The target, a Fic/DOC family protein from Legionella: MLEIFDENHCFSAEDLCNIHELWLGDVYPFAGKYRTVNMEKAGFPFAPAINIAKLMVAFEKEYLSNYTPCHYTDLDELAYALGVVHVEFIIIHPFREGNGRTARLLADLMVMQAKKPPLNYTAIDQTQNPEGFSHYILAIHAGFTGDYSLISSIFKLLIEQSI

The starting design, a 78-residue minibinder: QDSNSPYSDFIGYFTPAEVAHFRKVIAEQMEVVKNAGPEERKKAIKFMKVLLSFYANSSRAPDTPEVVDGYLEELKKL

Backbone model:
Amino acid sequence: MLEIFDENHCFSAEDLCNIHELWLGDVYPFAGKYRTVNMEKAGFPFAPAINIAKLMVAFEKEYLSNYTPCHYTDLDELAYALGVVHVEFIIIHPFREGNGRTARLLADLMVMQAKKPPLNYTAIDQTQNPEGFSHYILAIHAGFTGDYSLISSIFKLLIEQSI
Amino acid sequence: QDSNSPYSDFIGYFTPAEVAHFRKVIAEQMEVVKNAGPEERKKAIKFMKVLLSFYANSSRAPDTPEVVDGYLEELKKL
Repeated sequence: MLEIFDENHCFSAEDLCNIHELWLGDVYPFAGKYRTVNMEKAGFPFAPAINIAKLMVAFEKEYLSNYTPCHYTDLDELAYALGVVHVEFIIIHPFREGNGRTARLLADLMVMQAKKPPLNYTAIDQTQNPEGFSHYILAIHAGFTGDYSLISSIFKLLIEQSI
Repeated sequence: QDSNSPYSDFIGYFTPAEVAHFRKVIAEQMEVVKNAGPEERKKAIKFMKVLLSFYANSSRAPDTPEVVDGYLEELKKL
């Protein structure tokens, strides 16, 4: 499983389940499995649990298949691709826990495909940079309405700080 | 960020149990690197470096830098 993620891999919804299981496999019995309960956090009305499987299939078709393999050389295009994929995954929120960390690992795998270093998330860390974290939360909220400009700016900053 | 935060699932750091598990993931990937053939080894090293970076950014365990640096030194020998 770990060896199949390379420069030309087109990520799937199943890959996200496998990534989640990788991170949480011994920790939680729900690792790698979509949640069966409805959830809300921080004012985000996450997808109803009964819709998750269908939404993840649509997410794969509309976003994963279009933005991976992630071979963008232009920094604005790369930041946009990372931002759109990140927000659209977070909106669905398919797992009980670990959605943000799964999204971060996916973003690092996409950045590897674009031949850039893995991202350093210090600029949006809640403890180390609470103002940056607040901007990140506002960017996620804007994404709920289809405005990807804020999340793209954040990923552009993260890429620039990693080069 | 702590487990009681309304934002815990957006950015979140590993809990101690998650740290312990991810160290096993890293150790297993290092064995994959060591046992791989020449072409598979190049890909396995790239993935190992992604896992190490993710661990470095997600773990608040005090020995995180020592763990990461130890694996990076092992990779240089290969």

The site spanned several target helices and the loops between them. The binder's first helix set Y7, F10 and I11 against a largely hydrophobic patch that included target I90, F133, Y136 and I137, while binder D9 hydrogen-bonded to the backbone of target G98, N99 and G100. The second helix lay along target L22 to Y28, and the third reached target F5, L105, L109, M112 and P118.

All structures and effects here were computed, and none was confirmed by experiment. Each step made one or more substitutions in the template, meaning the best binder design up to that point.

Step 1 made E18I in the second helix, where the glutamate touched target W23, L24 and V27, hydrogen-bonded to target Y28 and formed a salt bridge with target R101. Predicted affinity rose. Isoleucine gave up both polar bonds but packed against target W23, L24, V27 and Y28, suggesting that this greasy patch suited a hydrocarbon better than a charge. E18I entered the template.

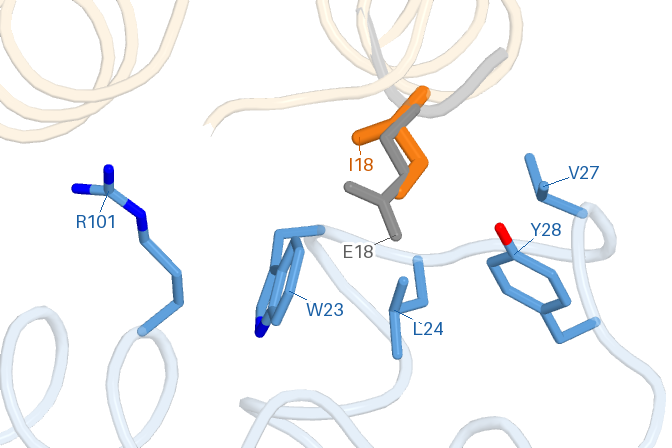
E18I, with the old side chain in gray, the new one in orange, and target W23, L24, V27, Y28 and R101 in blue. These views use one predicted model apiece and draw its polar contacts as dashes; the text counts only contacts that most of the models share.

Step 2 tried H21L, one turn along. The histidine rested on target W23, L24 and G25 and hydrogen-bonded to the backbone of target L22 and G25. The result was a large predicted loss, with no reliable binding pose. Leucine's side chain cannot form those bonds, which may have anchored the helix.

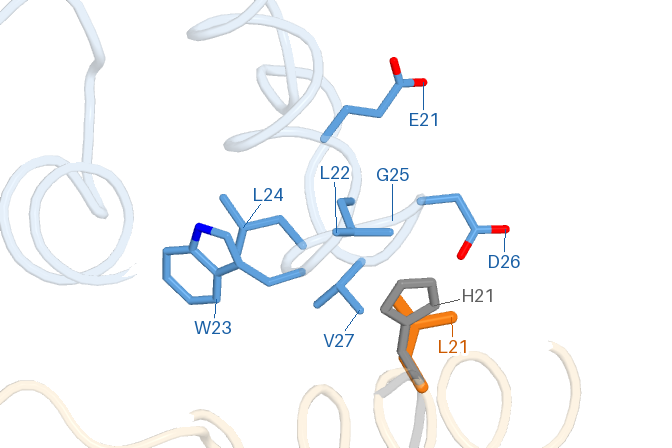
H21L overlaid on the template's pose, beside target L22, W23, L24 and G25.

Step 3 combined H21V with F47I and S53T in the third helix, where F47 met target F5 and S53 met target P118. Predicted affinity fell sharply, and the binder's placement became uncertain. Losing the histidine's hydrogen bonds again was a plausible cause, though the other substitutions could have contributed.

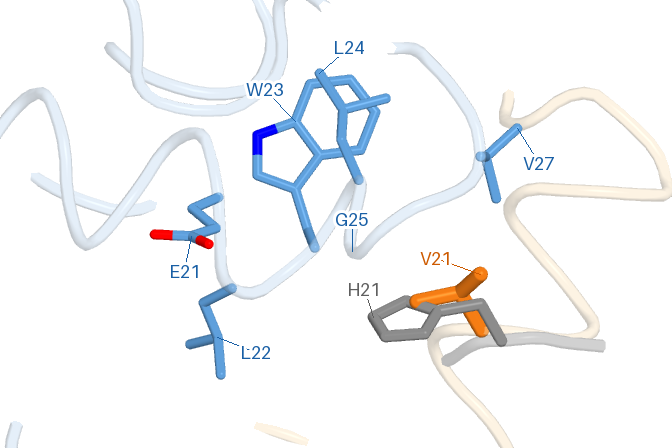
H21V overlaid on the template's pose, near target L22, W23 and G25.

Step 4 paired Y7W with N57Y. Y7 lay against target I137 and F144, while N57, in the third helix, hydrogen-bonded to the backbone of target L119 and Y121. The pair was expected to reduce affinity greatly. No dependable complex emerged, perhaps because the larger rings did not fit or the asparagine's bonds were missed.

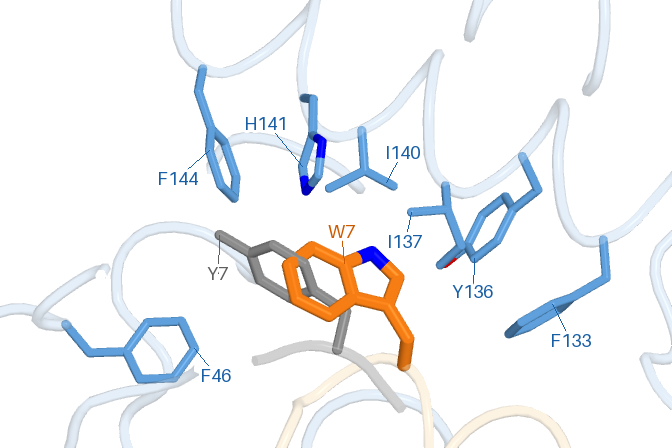
Y7W among target F133, I137, H141 and F144.

In step 5, F47I shrank the side chain resting on target F5, and R60L replaced a loop arginine that only grazed target D125 and Q128. Predicted affinity dropped steeply, leaving no clear pose. Lost aromatic packing might explain this, but F47I was never tested alone.

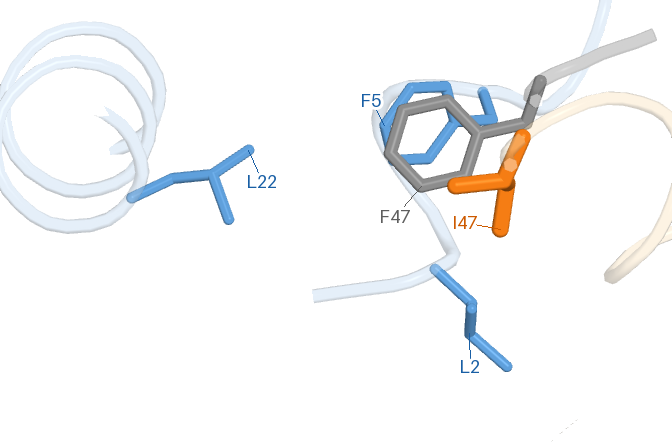
F47I with target L2, F5 and L22.

Step 6 made Y7Q, removing the ring beside target I137 and F144, and A17I, enlarging a second-helix alanine that touched target V27. A large predicted loss followed, without a settled pose. Either weaker hydrophobic contact at position 7 or crowding at 17 could have been responsible.

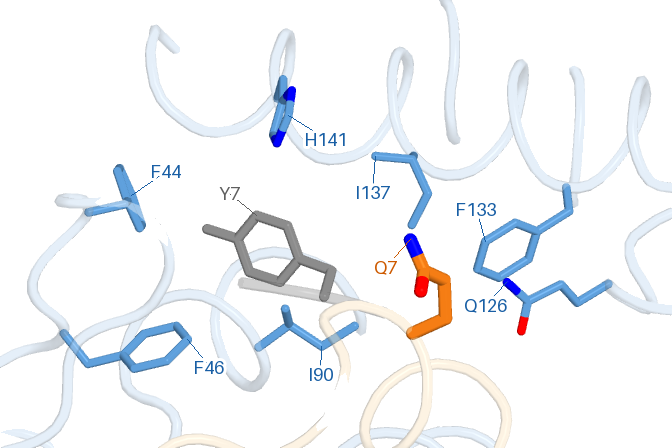
Y7Q overlaid on the template's pose, near target F133, I137 and H141.

Step 7 brought glutamate back with I18E and added S53G. I18 had covered target W23, L24, V27 and Y28, and S53 had touched target P118. Predicted affinity fell. Glutamate recovered its salt bridge to target R101 but no longer packed on target W23 or Y28, and glycine made no lasting contact. This agreed with step 1, although glycine may also have loosened the third helix.

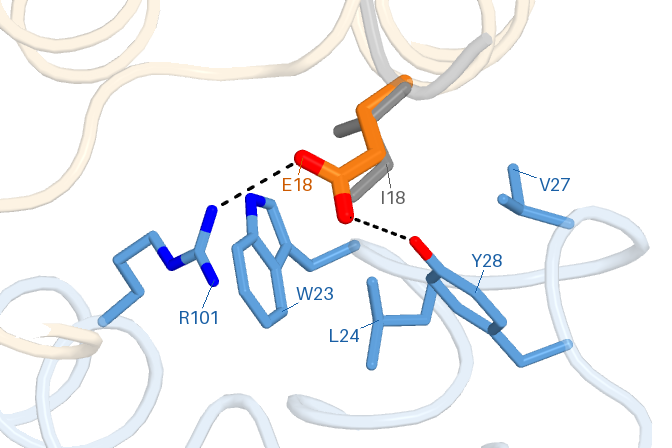
I18E with target W23, L24, V27, Y28 and R101.

Step 8 tested A17V alone, at the contact with target V27. It was expected to reduce affinity substantially, and the binder could not be placed reliably. Valine, like the isoleucine of step 6, branches close to the backbone, so it may have crowded the target or strained the helix.

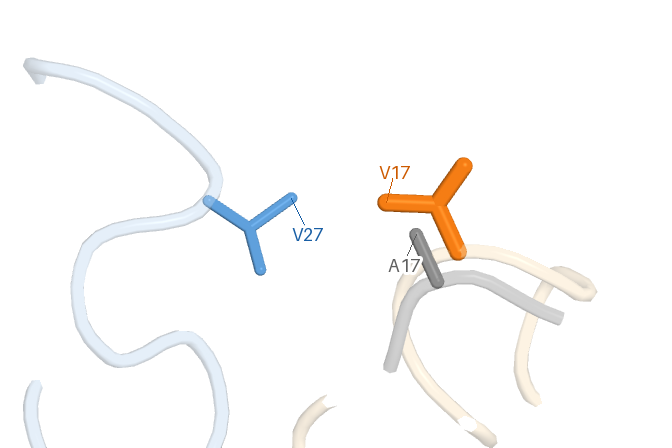
A17V opposite target V27.

Step 9 made F10Y, V50Q and R60N. F10 sat against target I90, H93 and G100, V50 met target M112, and R60 skimmed the site's edge. Predicted affinity fell a long way, and no trustworthy pose remained. Adding polar groups at two hydrophobic contacts was a possible cause.

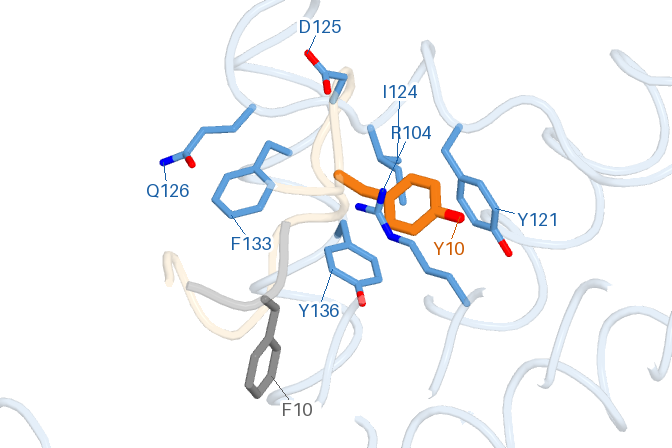
F10Y overlaid on the template's pose, with target R104, F133 and Y136.

Step 10 combined P6Y, F14I and N57Y. P6 touched target F44, the loop residue F14 leaned on target W23, and N57 held the backbone of target L119 and Y121. The predicted loss was large and the pose unresolved. N57Y had now appeared in two losses, though never by itself.

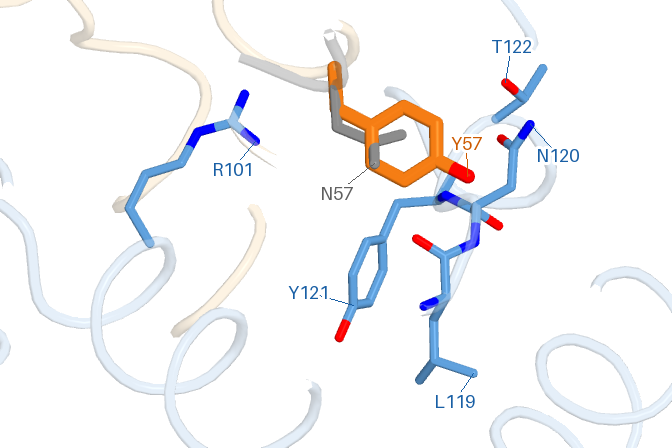
N57Y overlaid on the template's pose, beside target L119, N120 and Y121.

Step 11 made only L51V, at a third-helix residue that just brushed target L22. Predicted affinity fell sharply, with no convincing pose. So faint a contact did not explain the result; leucine may instead have supported the binder's own fold.

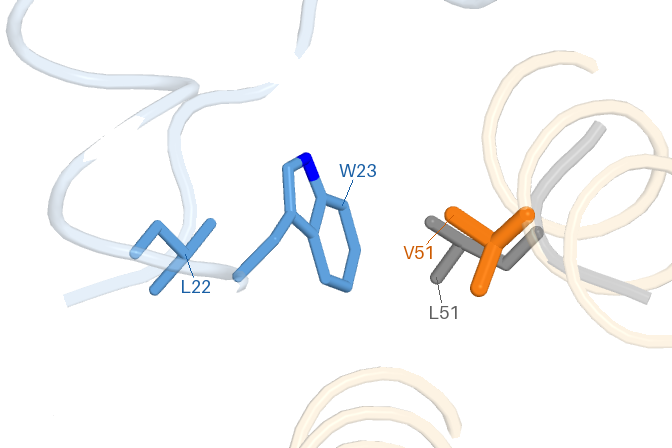
L51V near target L22 and W23.

Step 12 brought together F10L, Y13L and S53W. F10 contacted target I90, H93 and G100, the loop residue Y13 hydrogen-bonded to target D125 and T127, and S53 adjoined target P118. The set was expected to reduce affinity markedly and gave no firm pose. Leucine could not replace the tyrosine's hydroxyl, and tryptophan may have been too bulky at 53.

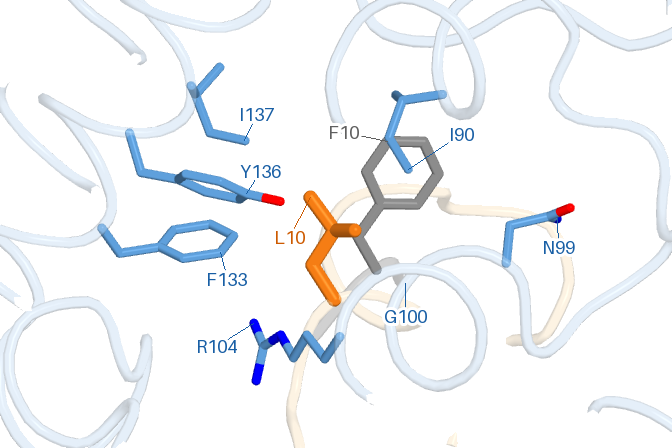
F10L among target I90, G100, R104 and Y136.

Step 13 made Y7F, I18L and F54M. Y7 faced target I137 and F144, I18 the patch around target V27, and F54 target W23, R101 and L105. A heavy predicted loss resulted, with the binding mode undefined. All three replacements were hydrophobic, so exact shape or the tyrosine's hydroxyl probably mattered.

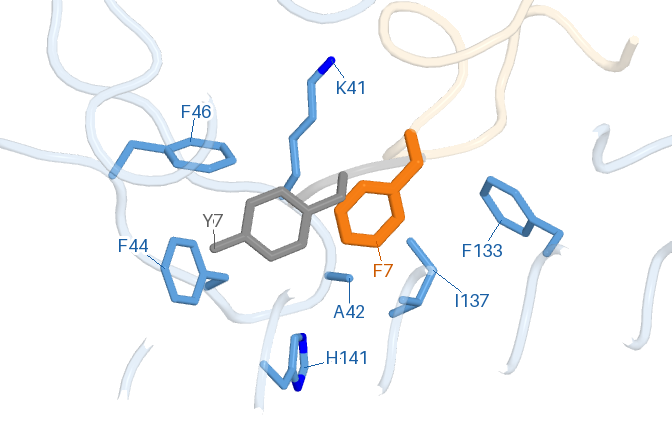
Y7F with target K41, F44, F133 and I137.

In step 14, Y7Q, F47Q and S53P altered residues touching target I137, F5 and P118, respectively. Predicted affinity fell steeply, and no reliable arrangement was found. Two aromatic contacts were gone, and a proline within the third helix could have distorted it.

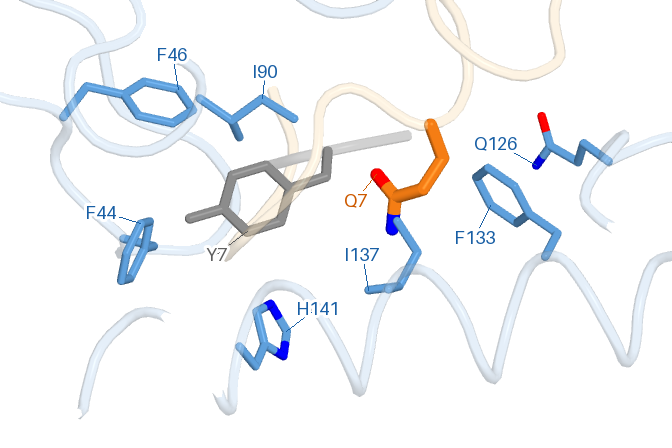
Y7Q overlaid on the template's pose, with target F44, F46, F133 and I137.

Step 15 changed the first helix with P6E, F10L and I11Y. P6 had touched target F44, F10 target I90, H93 and G100, and I11 target R104, F133 and Y136. Together they were expected to enhance affinity. E6 hydrogen-bonded to target K41 and A42, while L10 packed on target I90 and Y136 and bonded through its backbone to target R104. Y11 spread across target R104, Y121, D125, Q126 and F133. A smaller residue at 10 may have complemented a larger one at 11, but the credit could not be divided. All three joined the template.

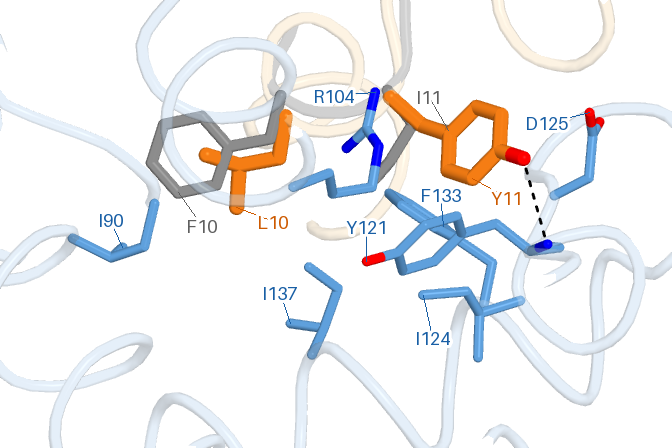
F10L and I11Y with target I90, R104, Y121, D125 and F133.

Step 16 made L10Y, A17N and L51M, at residues that met target I90 and Y136, touched target V27 and grazed target L22, respectively. The predicted loss was large, and the pose was uncertain. Tyrosine at 10, a larger residue at 17 and a change at 51 had each accompanied earlier losses, so any could have contributed.

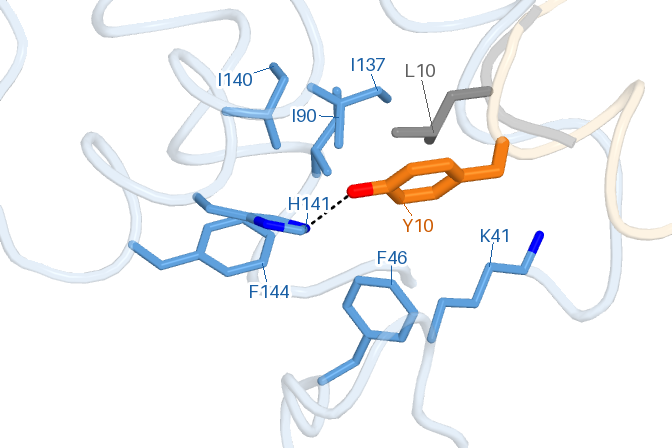
L10Y near target F46, I90, I137 and F144.

Step 17 paired K46P with R60K. K46, in the third helix, touched target M112 but sat near the like charge of target K115, and R60 now formed a salt bridge with target D125. This gave a predicted gain. P46 kept the contact with target M112, whereas K60 found no steady partner. Relief of charge repulsion may have outweighed the lost bridge, though neither substitution was isolated. Both were carried forward.

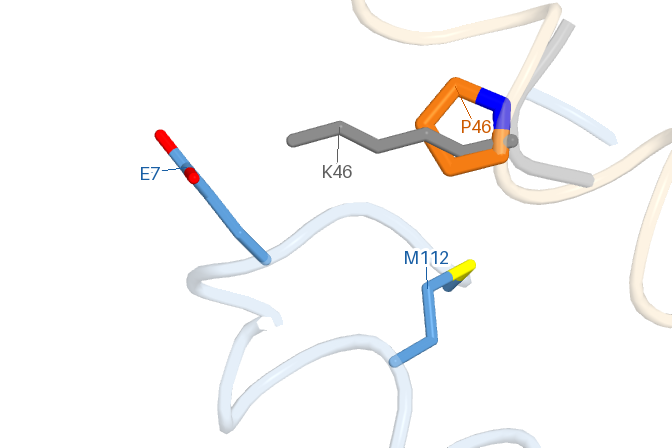
K46P with target E7 and M112.

Step 18 combined Y11I with Q29L. Y11 packed on target Q126 and F133 and hydrogen-bonded to that glutamine, while Q29, in the second helix, scarcely reached target L2. Predicted affinity fell sharply. I11 touched target I124 and F133 but lost the bond to Q126 and a backbone bond to target R101, and L29 only grazed target L22. Binder D9 and N57 also lost hydrogen bonds. The tyrosine may have steadied this network, although Q29L could have shared the blame.

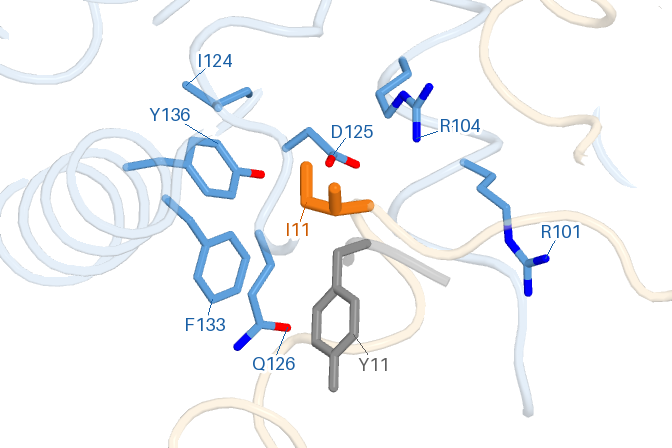
Y11I with target R101, I124, Q126 and F133.

The best design came from step 17. It carried P6E, F10L, I11Y, E18I, K46P and R60K, with a confidently modelled interface and predicted affinity far above the start.

Its sequence: QDSNSEYSDLYGYFTPAIVAHFRKVIAEQMEVVKNAGPEERKKAIPFMKVLLSFYANSSKAPDTPEVVDGYLEELKKL

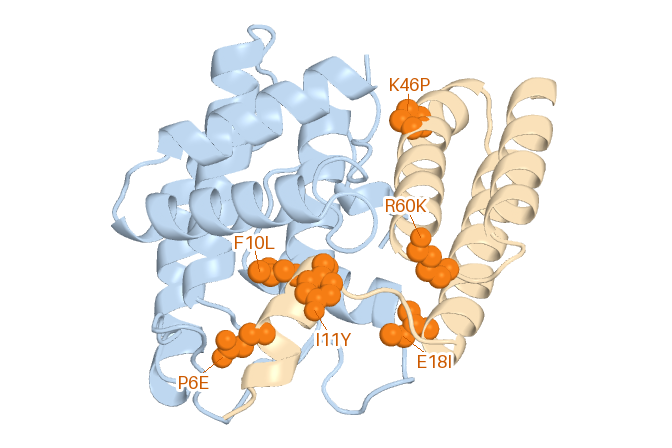
The final complex, with the target in pale blue, the binder in pale orange and the substituted side chains as orange spheres.

For this target, the predictions favored isoleucine over glutamate at binder position 18, against target W23, L24, V27 and Y28. Beside it they preferred a small alanine at 17 and a histidine at 21 that could bond to the target backbone. Those choices, along with leucine over valine at 51, rested on single substitutions.

Grouped substitutions gave less certain support to glutamate at 6, leucine at 10, a hydrogen-bonding tyrosine at 11 and an uncharged residue at 46, near target K115. The favored interface also kept the binder's aromatic Y7, F14, F47 and F54, its hydrophobic V50, and the bonds from D9, S53 and N57 to the target backbone. The predictions argued against enlarging position 17 or making 21 aliphatic and, more tentatively, against tyrosine at 10 or 57, replacing S53, or giving up those aromatic contacts.